# Side-chain substitutions in a minibinder for a phosphopantetheinyl transferase

The target was a bacterial 4-phosphopantetheinyl transferase family protein.

Target sequence: MIGNDIVDLSLAAQDSNWKRPRFLDKVFTTHEQTIISSSVDQHQMVWLLWSMKEAAYKAYVREYKYTFFNPKRLECQLGLNNEGVVNVDEKRYITKSILTSEYIHSIAMKFETPCSEIQLFKLSNCNLSATIRMKIKSYAALKYSKNVGVFEIIKSTLGFPDVYLNNKQIFKALSITHHGDYGAFAIY

Starting binder: NEENEALIAAIFTNIHQEEPGALRLARKLVEELKRRQRAAGNTPEGRYLLEIIEIAEFYLERKRPR

The two are predicted to dock like this:
């Protein structure tokens, strides 16, 4: 099971007021708030932890077919080299993140299973959702030696997407994310 | 309250789809949840709904399309 999340850091700075009263208490555990408050770059740390939670949540919903709203149930632990763990009750997801000055990208996995493909891209002034879907279909078309038009991307009733050929799911998992000028998918 | 829980589940399912149509629907459902929160006032249910609304607004602010 896999999930991913991307954060456009400049857009997040413009559009999100994580400093408003009691907001950190609603989203982050006490441990996570300590990490944030002790960090040199608190804005980056808030969004790193958030992207880890989002990536893990997507993997969790796909694995357990169950949704919840409380982000504090997703408890992050940071390791070395932008690796970490997210615990959801007794469940565990391994995370790997890329931090740049422009974006943060986090991937969550149940096991250390390599993705068949990961793509991250910057696409200004375009329909990111449609562009990402075409990139996924192009990858499937190359892998299966078929026309792009024979593939469909369909979301489950719980909202997670999968790639279909002739009404059959052909990858084990697909995770799509976009924010601001950045998009990504991870497929396995 | 089962009706409120169903609405909450629909909001967060649509928030995580990351599609413009789903996000628009999630915003509409949050407006309905706000109406229910105002009707409940300072009751325990009203405070619960307010907390959920604040979490949902945080998700939607981060996911606002340009």

All structures and outcomes described here were computed, and none was measured in a laboratory.

## 1. Alanine in place of Gln17

Alanine in place of the binder's Gln17 was predicted to be harmless, and the starting design remained the running best. This helix 1 position lost its side-chain contact with the target's Lys155 and Gly159. Its backbone hydrogen bond to Lys155 survived, perhaps explaining why the loss mattered so little.

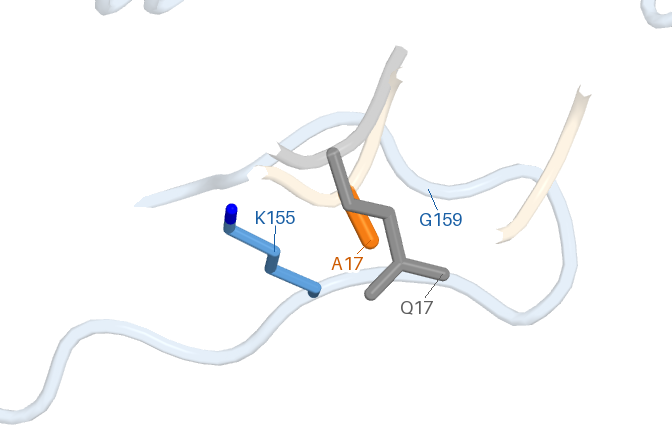
Alanine (orange) in place of the binder's Gln17 (gray), with target residues Lys155 and Gly159 (blue). The close-ups each come from a single predicted structure, whose polar contacts are dashed; a bond that most other predictions lack is treated as absent in the text.

## 2. Isoleucine in place of Phe58

The calculation strongly favored isoleucine in place of Phe58, in the binder's helix 3, making this variant the running best. Phenylalanine had rested against the target's Phe23, Trp47 and Trp50. Isoleucine gave up Trp47, kept the others and reached Lys26 and Val27. Its compact, branched shape may fit this largely hydrophobic patch better than a flat ring.

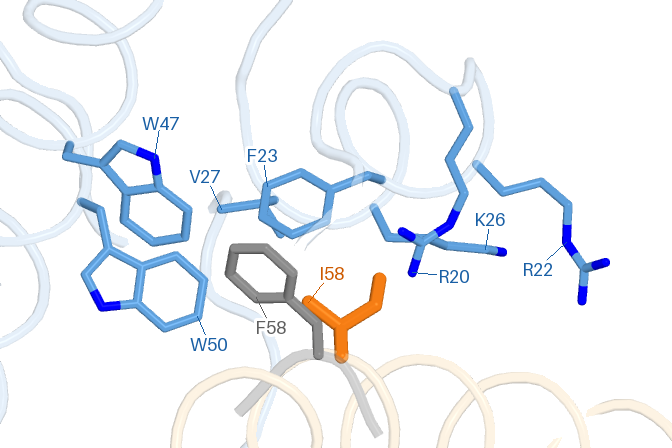
Isoleucine in place of Phe58, with target residues including Phe23, Lys26, Val27, Trp47 and Trp50.

## 3. Glutamate in place of His16

Glutamate in place of His16, in the binder's helix 1, was predicted to be harmful. Histidine had hydrogen-bonded to the target's Glu54 and leaned on its Tyr57, whereas glutamate found no lasting partner. Repulsion between the two acids is a likely cause. The binder's Thr13 also lost touch with the target's Leu158.

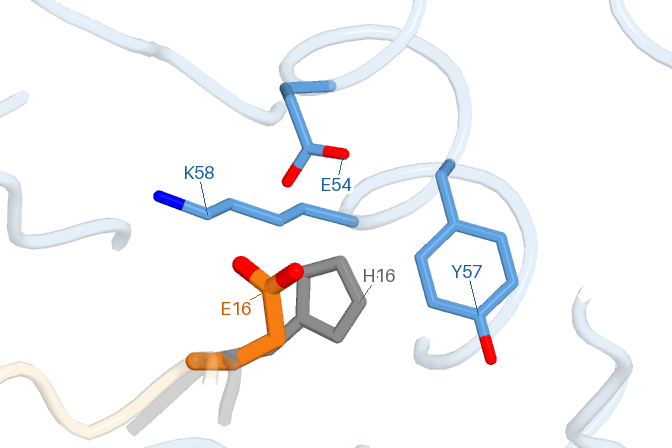
Glutamate in place of His16, with the target's Glu54, Tyr57 and Lys58.

## 4. Tyrosine in place of Glu61

With tyrosine in place of Glu61, in helix 3, the binder was strongly disfavored by the calculation. A salt bridge to the target's Arg20 gave way to contact with its Asp15. The binder's Ile58 also lost its hold on target residues Lys26 and Val27, suggesting that the bulky ring disturbed the neighboring fit.

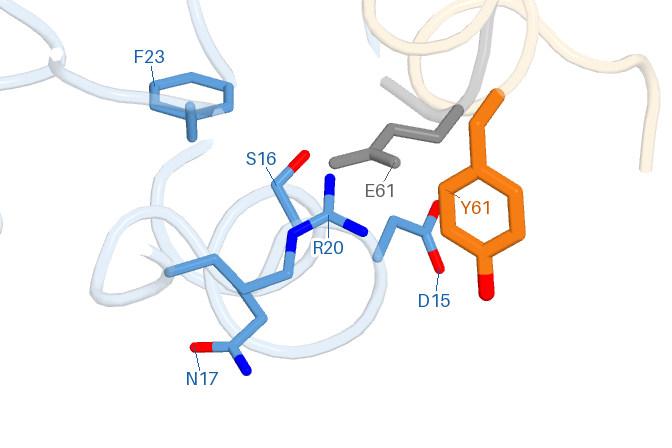
Tyrosine in place of Glu61, with target residues including Asp15, Arg20 and Phe23.

## 5. Lysine in place of Glu61

The calculation disfavored lysine in place of the binder's Glu61. Lysine lay against the target's Asp15, and the bridge to Arg20 disappeared. Reversing the charge probably removed a useful attraction, and a new contact between the binder's Tyr59 and the target's Pro71 did not compensate.

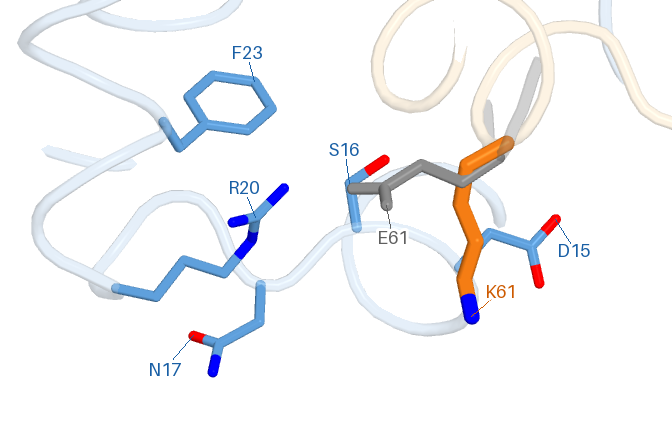
Lysine in place of Glu61, with the target's Asp15, Ser16, Asn17, Arg20 and Phe23.

## 6. Tyrosine in place of Ile52

Tyrosine in place of Ile52, in the binder's helix 3, was predicted to be neutral and was not kept. Both side chains touched the target's Phe69, so an aromatic partner for that ring apparently offered nothing extra here.

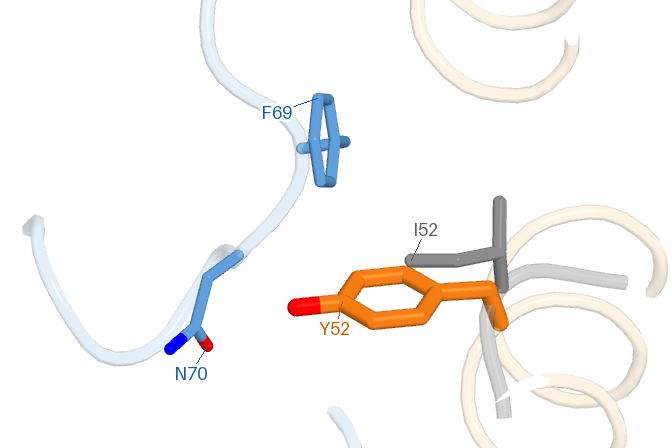
Tyrosine in place of Ile52, with the target's Phe69 and Asn70.

## 7. Aspartate in place of His16

Putting aspartate in place of the binder's His16 was predicted to do harm. The hydrogen bond to the target's Glu54 vanished, and aspartate only grazed its Tyr57 and Leu158. Binder residues Thr13 and Ile52 also lost contact with target residues Leu158 and Phe69, respectively. Like glutamate, aspartate normally cannot donate a side-chain hydrogen bond, which probably made it a poor partner for another acid.

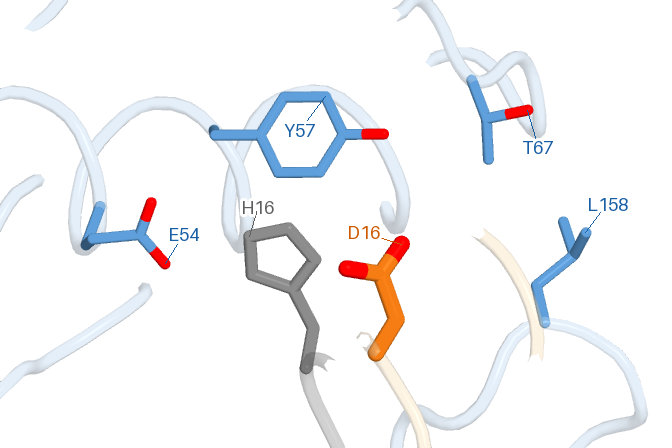
Aspartate in place of His16, with the target's Glu54, Tyr57, Thr67 and Leu158.

## 8. Methionine in place of Ile52

The calculation was indifferent to methionine in place of the binder's Ile52, so the running best stood. Methionine only brushed the target's Phe69, while the binder's Ala9 gained contact with that ring and its Tyr59 met the target's Pro71. These shifts may have offset one another.

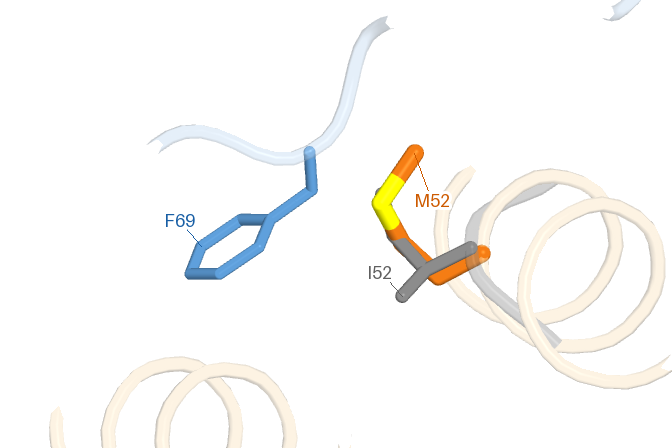
Methionine in place of Ile52, with the target's Phe69.

## 9. Histidine in place of Glu61

Histidine in place of the binder's Glu61 was disfavored by the calculation. It formed a hydrogen bond to the backbone of the target's Asp15 but lacked the salt bridge to Arg20. Tyrosine and lysine had shared that loss, which points to the negative charge as glutamate's useful feature.

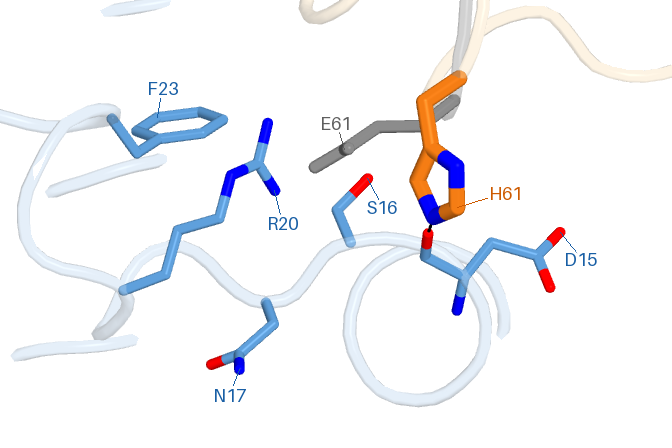
Histidine in place of Glu61, with target residues including Asp15 and Arg20.

## 10. Histidine in place of Arg62

Histidine in place of Arg62, in the binder's helix 3, was predicted to be helpful and joined Ile58 in the running best. Arginine's salt bridge to the target's Asp5 and hydrogen bond to its Ile6 backbone were lost, as was a bridge between the binder's Glu19 and the target's Arg133.

Histidine stayed against target residues Trp47, Trp50 and His179, preserved the backbone hydrogen bond to His179 and added contact with Val7. This aromatic-rich pocket may accommodate a shorter, mostly uncharged side chain more easily than a long, charged one.

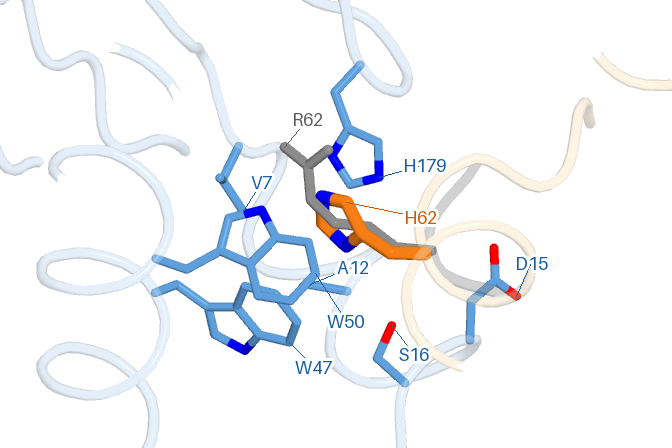
Histidine in place of Arg62, with target residues including Val7, Trp47, Trp50 and His179.

## 11. Alanine in place of Gln17, alongside Ile58 and His62

On the updated binder, alanine in place of Gln17 was again predicted to be harmless, and glutamine stayed. Glutamine had hydrogen-bonded to the target's Lys155, and alanine did so through its backbone, suggesting that the longer side chain was dispensable. The binder's Glu19 regained its bridge to the target's Arg133 without evident benefit.

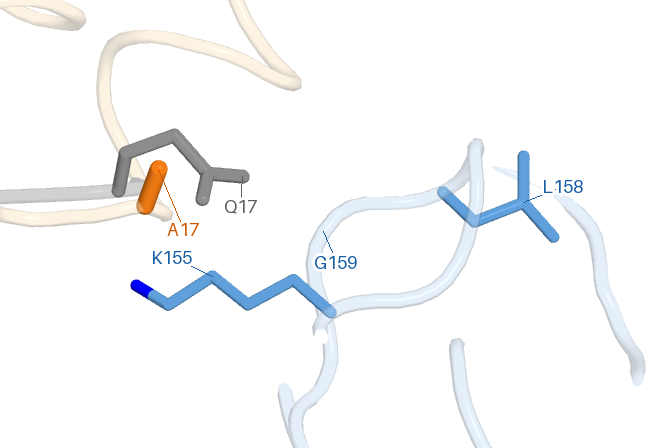
Alanine in place of Gln17, with the target's Lys155, Leu158 and Gly159.

## 12. Lysine in place of Ala9

Lysine in place of Ala9, in the binder's helix 1, was neither favored nor disfavored, and was not carried forward. Alanine had scarcely reached the target's Thr67, while lysine extended to its Phe69. Other binder residues already touched that ring, so further contact may have added little.

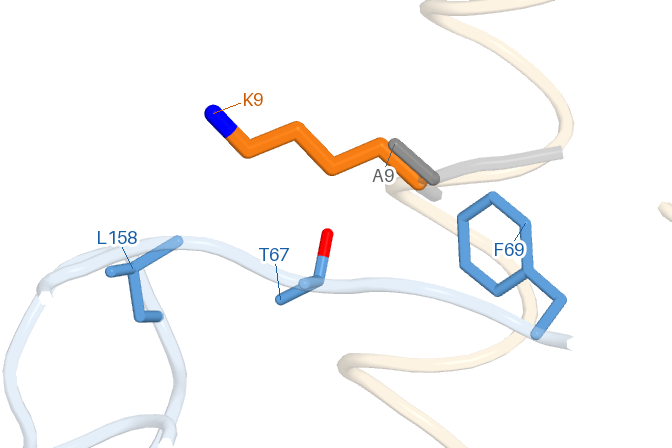
Lysine in place of Ala9, with the target's Thr67, Phe69 and Leu158.

## 13. Alanine in place of Ile52

The calculation favored alanine in place of the binder's Ile52, and the variant became the running best. By this stage isoleucine only skimmed the target's Phe69. Alanine settled against it, as did the binder's Tyr48, so a small side chain may have allowed a closer fit than isoleucine, tyrosine or methionine.

Elsewhere, the binder's Gln17 nestled back against target residues Lys155 and Gly159, while the binder's Glu54 lost its packing with the target's Lys26.

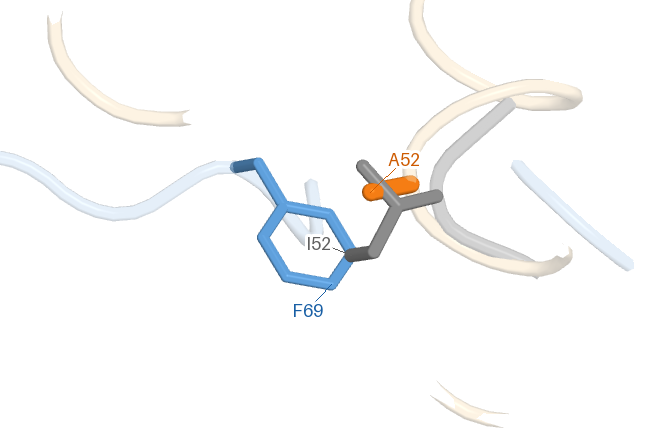
Alanine in place of Ile52, with the target's Phe69.

## 14. Aspartate in place of Phe12

Aspartate in place of Phe12, in the binder's helix 1, was predicted to be harmless but was not adopted. Like phenylalanine it touched the target's Phe69, and it added packing and a hydrogen bond with Tyr57. Binder residues Tyr48, Glu51 and Ala52 lost contact with Phe69 as Ile15 and Ala56 gained it. These exchanges may have balanced the removal of a large hydrophobic group.

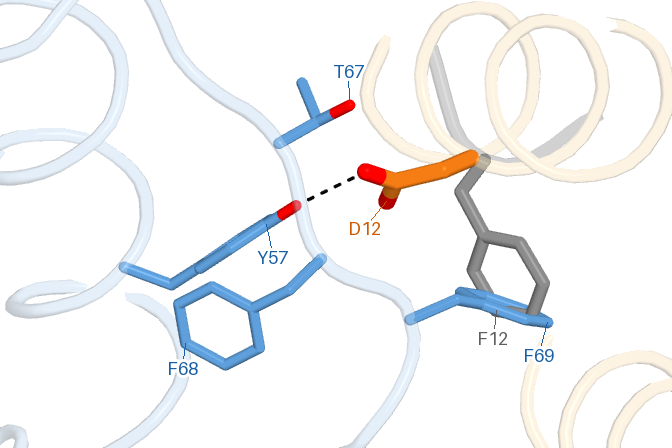
Aspartate in place of Phe12, with the target's Tyr57, Thr67, Phe68 and Phe69.

## 15. Aspartate in place of Glu51

With aspartate in place of Glu51, in the binder's helix 3, the prediction hardly moved and the running best was unchanged. The shorter acid no longer lay against the target's Lys26 and Phe69, but it kept the salt bridge to Lys26. Binder residues Glu54 and Ile55 took up contact with that lysine, possibly making up the difference.

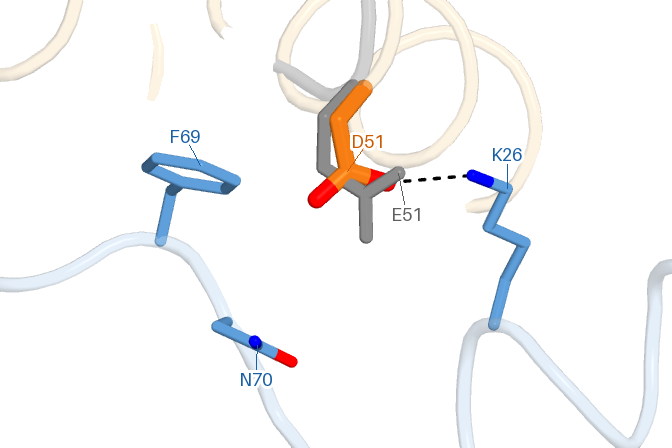
Aspartate in place of Glu51, with the target's Lys26, Phe69 and Asn70.

## 16. Valine in place of His16

Valine in place of the binder's His16 was predicted to be very harmful. It touched the target's Tyr57 and Lys58 but could not hydrogen-bond to its Glu54. Binder residues Gln17, Glu51 and Ile55 also lost some packing. A nonpolar group between charged residues probably left them poorly satisfied, and valine's low helix propensity may have added to the cost.

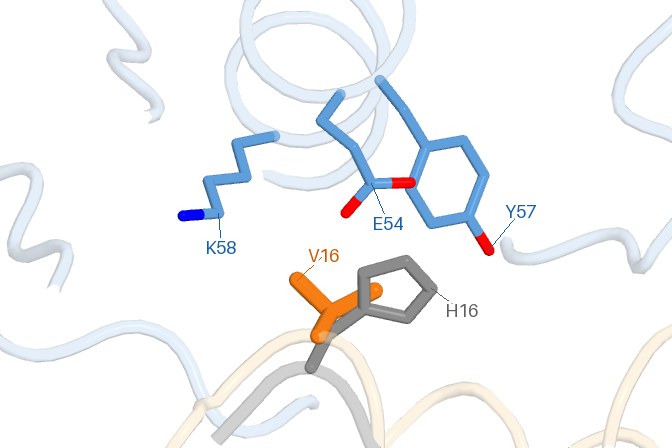
Valine in place of His16, with the target's Glu54, Tyr57 and Lys58.

## 17. Glutamine in place of His62

The calculation treated glutamine in place of the binder's His62 as neutral, and histidine stayed. Glutamine retained contact with the target's Trp47 and Trp50 and the backbone hydrogen bond to His179. It lost the packing against Val7 and His179, and the binder's Glu18 came near the target's like-charged Glu54. This tolerance suggests that histidine's earlier advantage owed more to removing arginine than to reaching Val7.

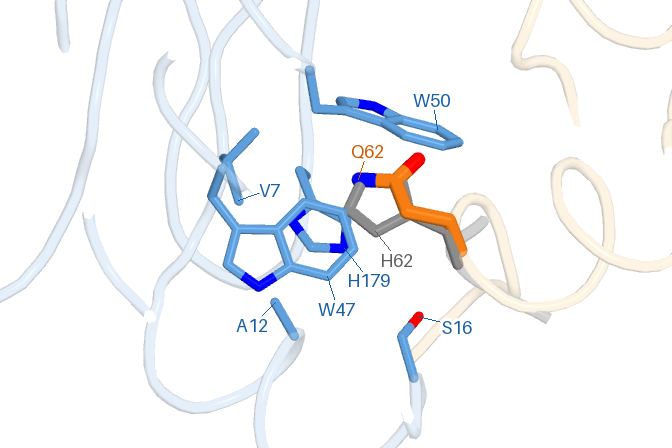
Glutamine in place of His62, with target residues including Val7, Trp47, Trp50 and His179.

## What this target wants from a binder

The best design overall combined isoleucine in place of Phe58, histidine in place of Arg62 and alanine in place of Ile52. It was strongly favored over the start, and its interface was predicted with confidence.

Final binder: NEENEALIAAIFTNIHQEEPGALRLARKLVEELKRRQRAAGNTPEGRYLLEAIEIAEIYLEHKRPR

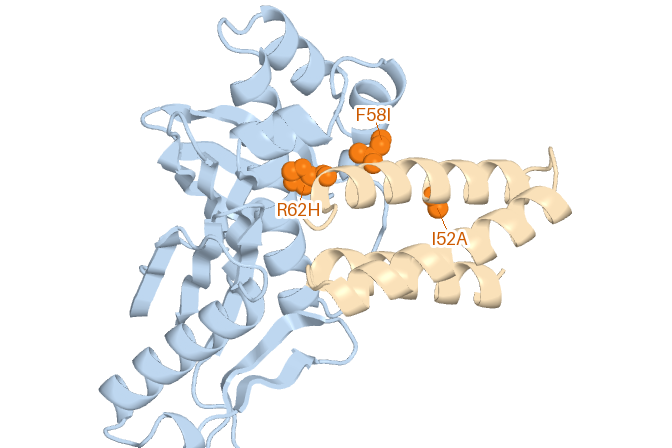
The final complex, with the target in pale blue, the binder in pale orange and the substituted side chains as orange spheres.

Along the binder's helix 3, the predictions favored compact side chains: branched, hydrophobic isoleucine at position 58 against the target's Phe23, Val27 and Trp50, and small alanine at 52 against its Phe69. At binder position 62, beside the target's tryptophans, they preferred a medium-sized polar residue to arginine, with histidine and glutamine about equal.

They also favored preserving the binder's His16, a hydrogen-bond partner for the target's Glu54, and the binder's Glu61, an acid facing the target's Arg20. Binder positions 9, 12, 17 and 51 tolerated the substitutions tried, while Glu18, Glu19, Ile55 and Tyr59 sat in the modelled interface but were never varied. The choices predicted to harm binding were an acid or valine at position 16, and tyrosine, lysine or histidine at position 61.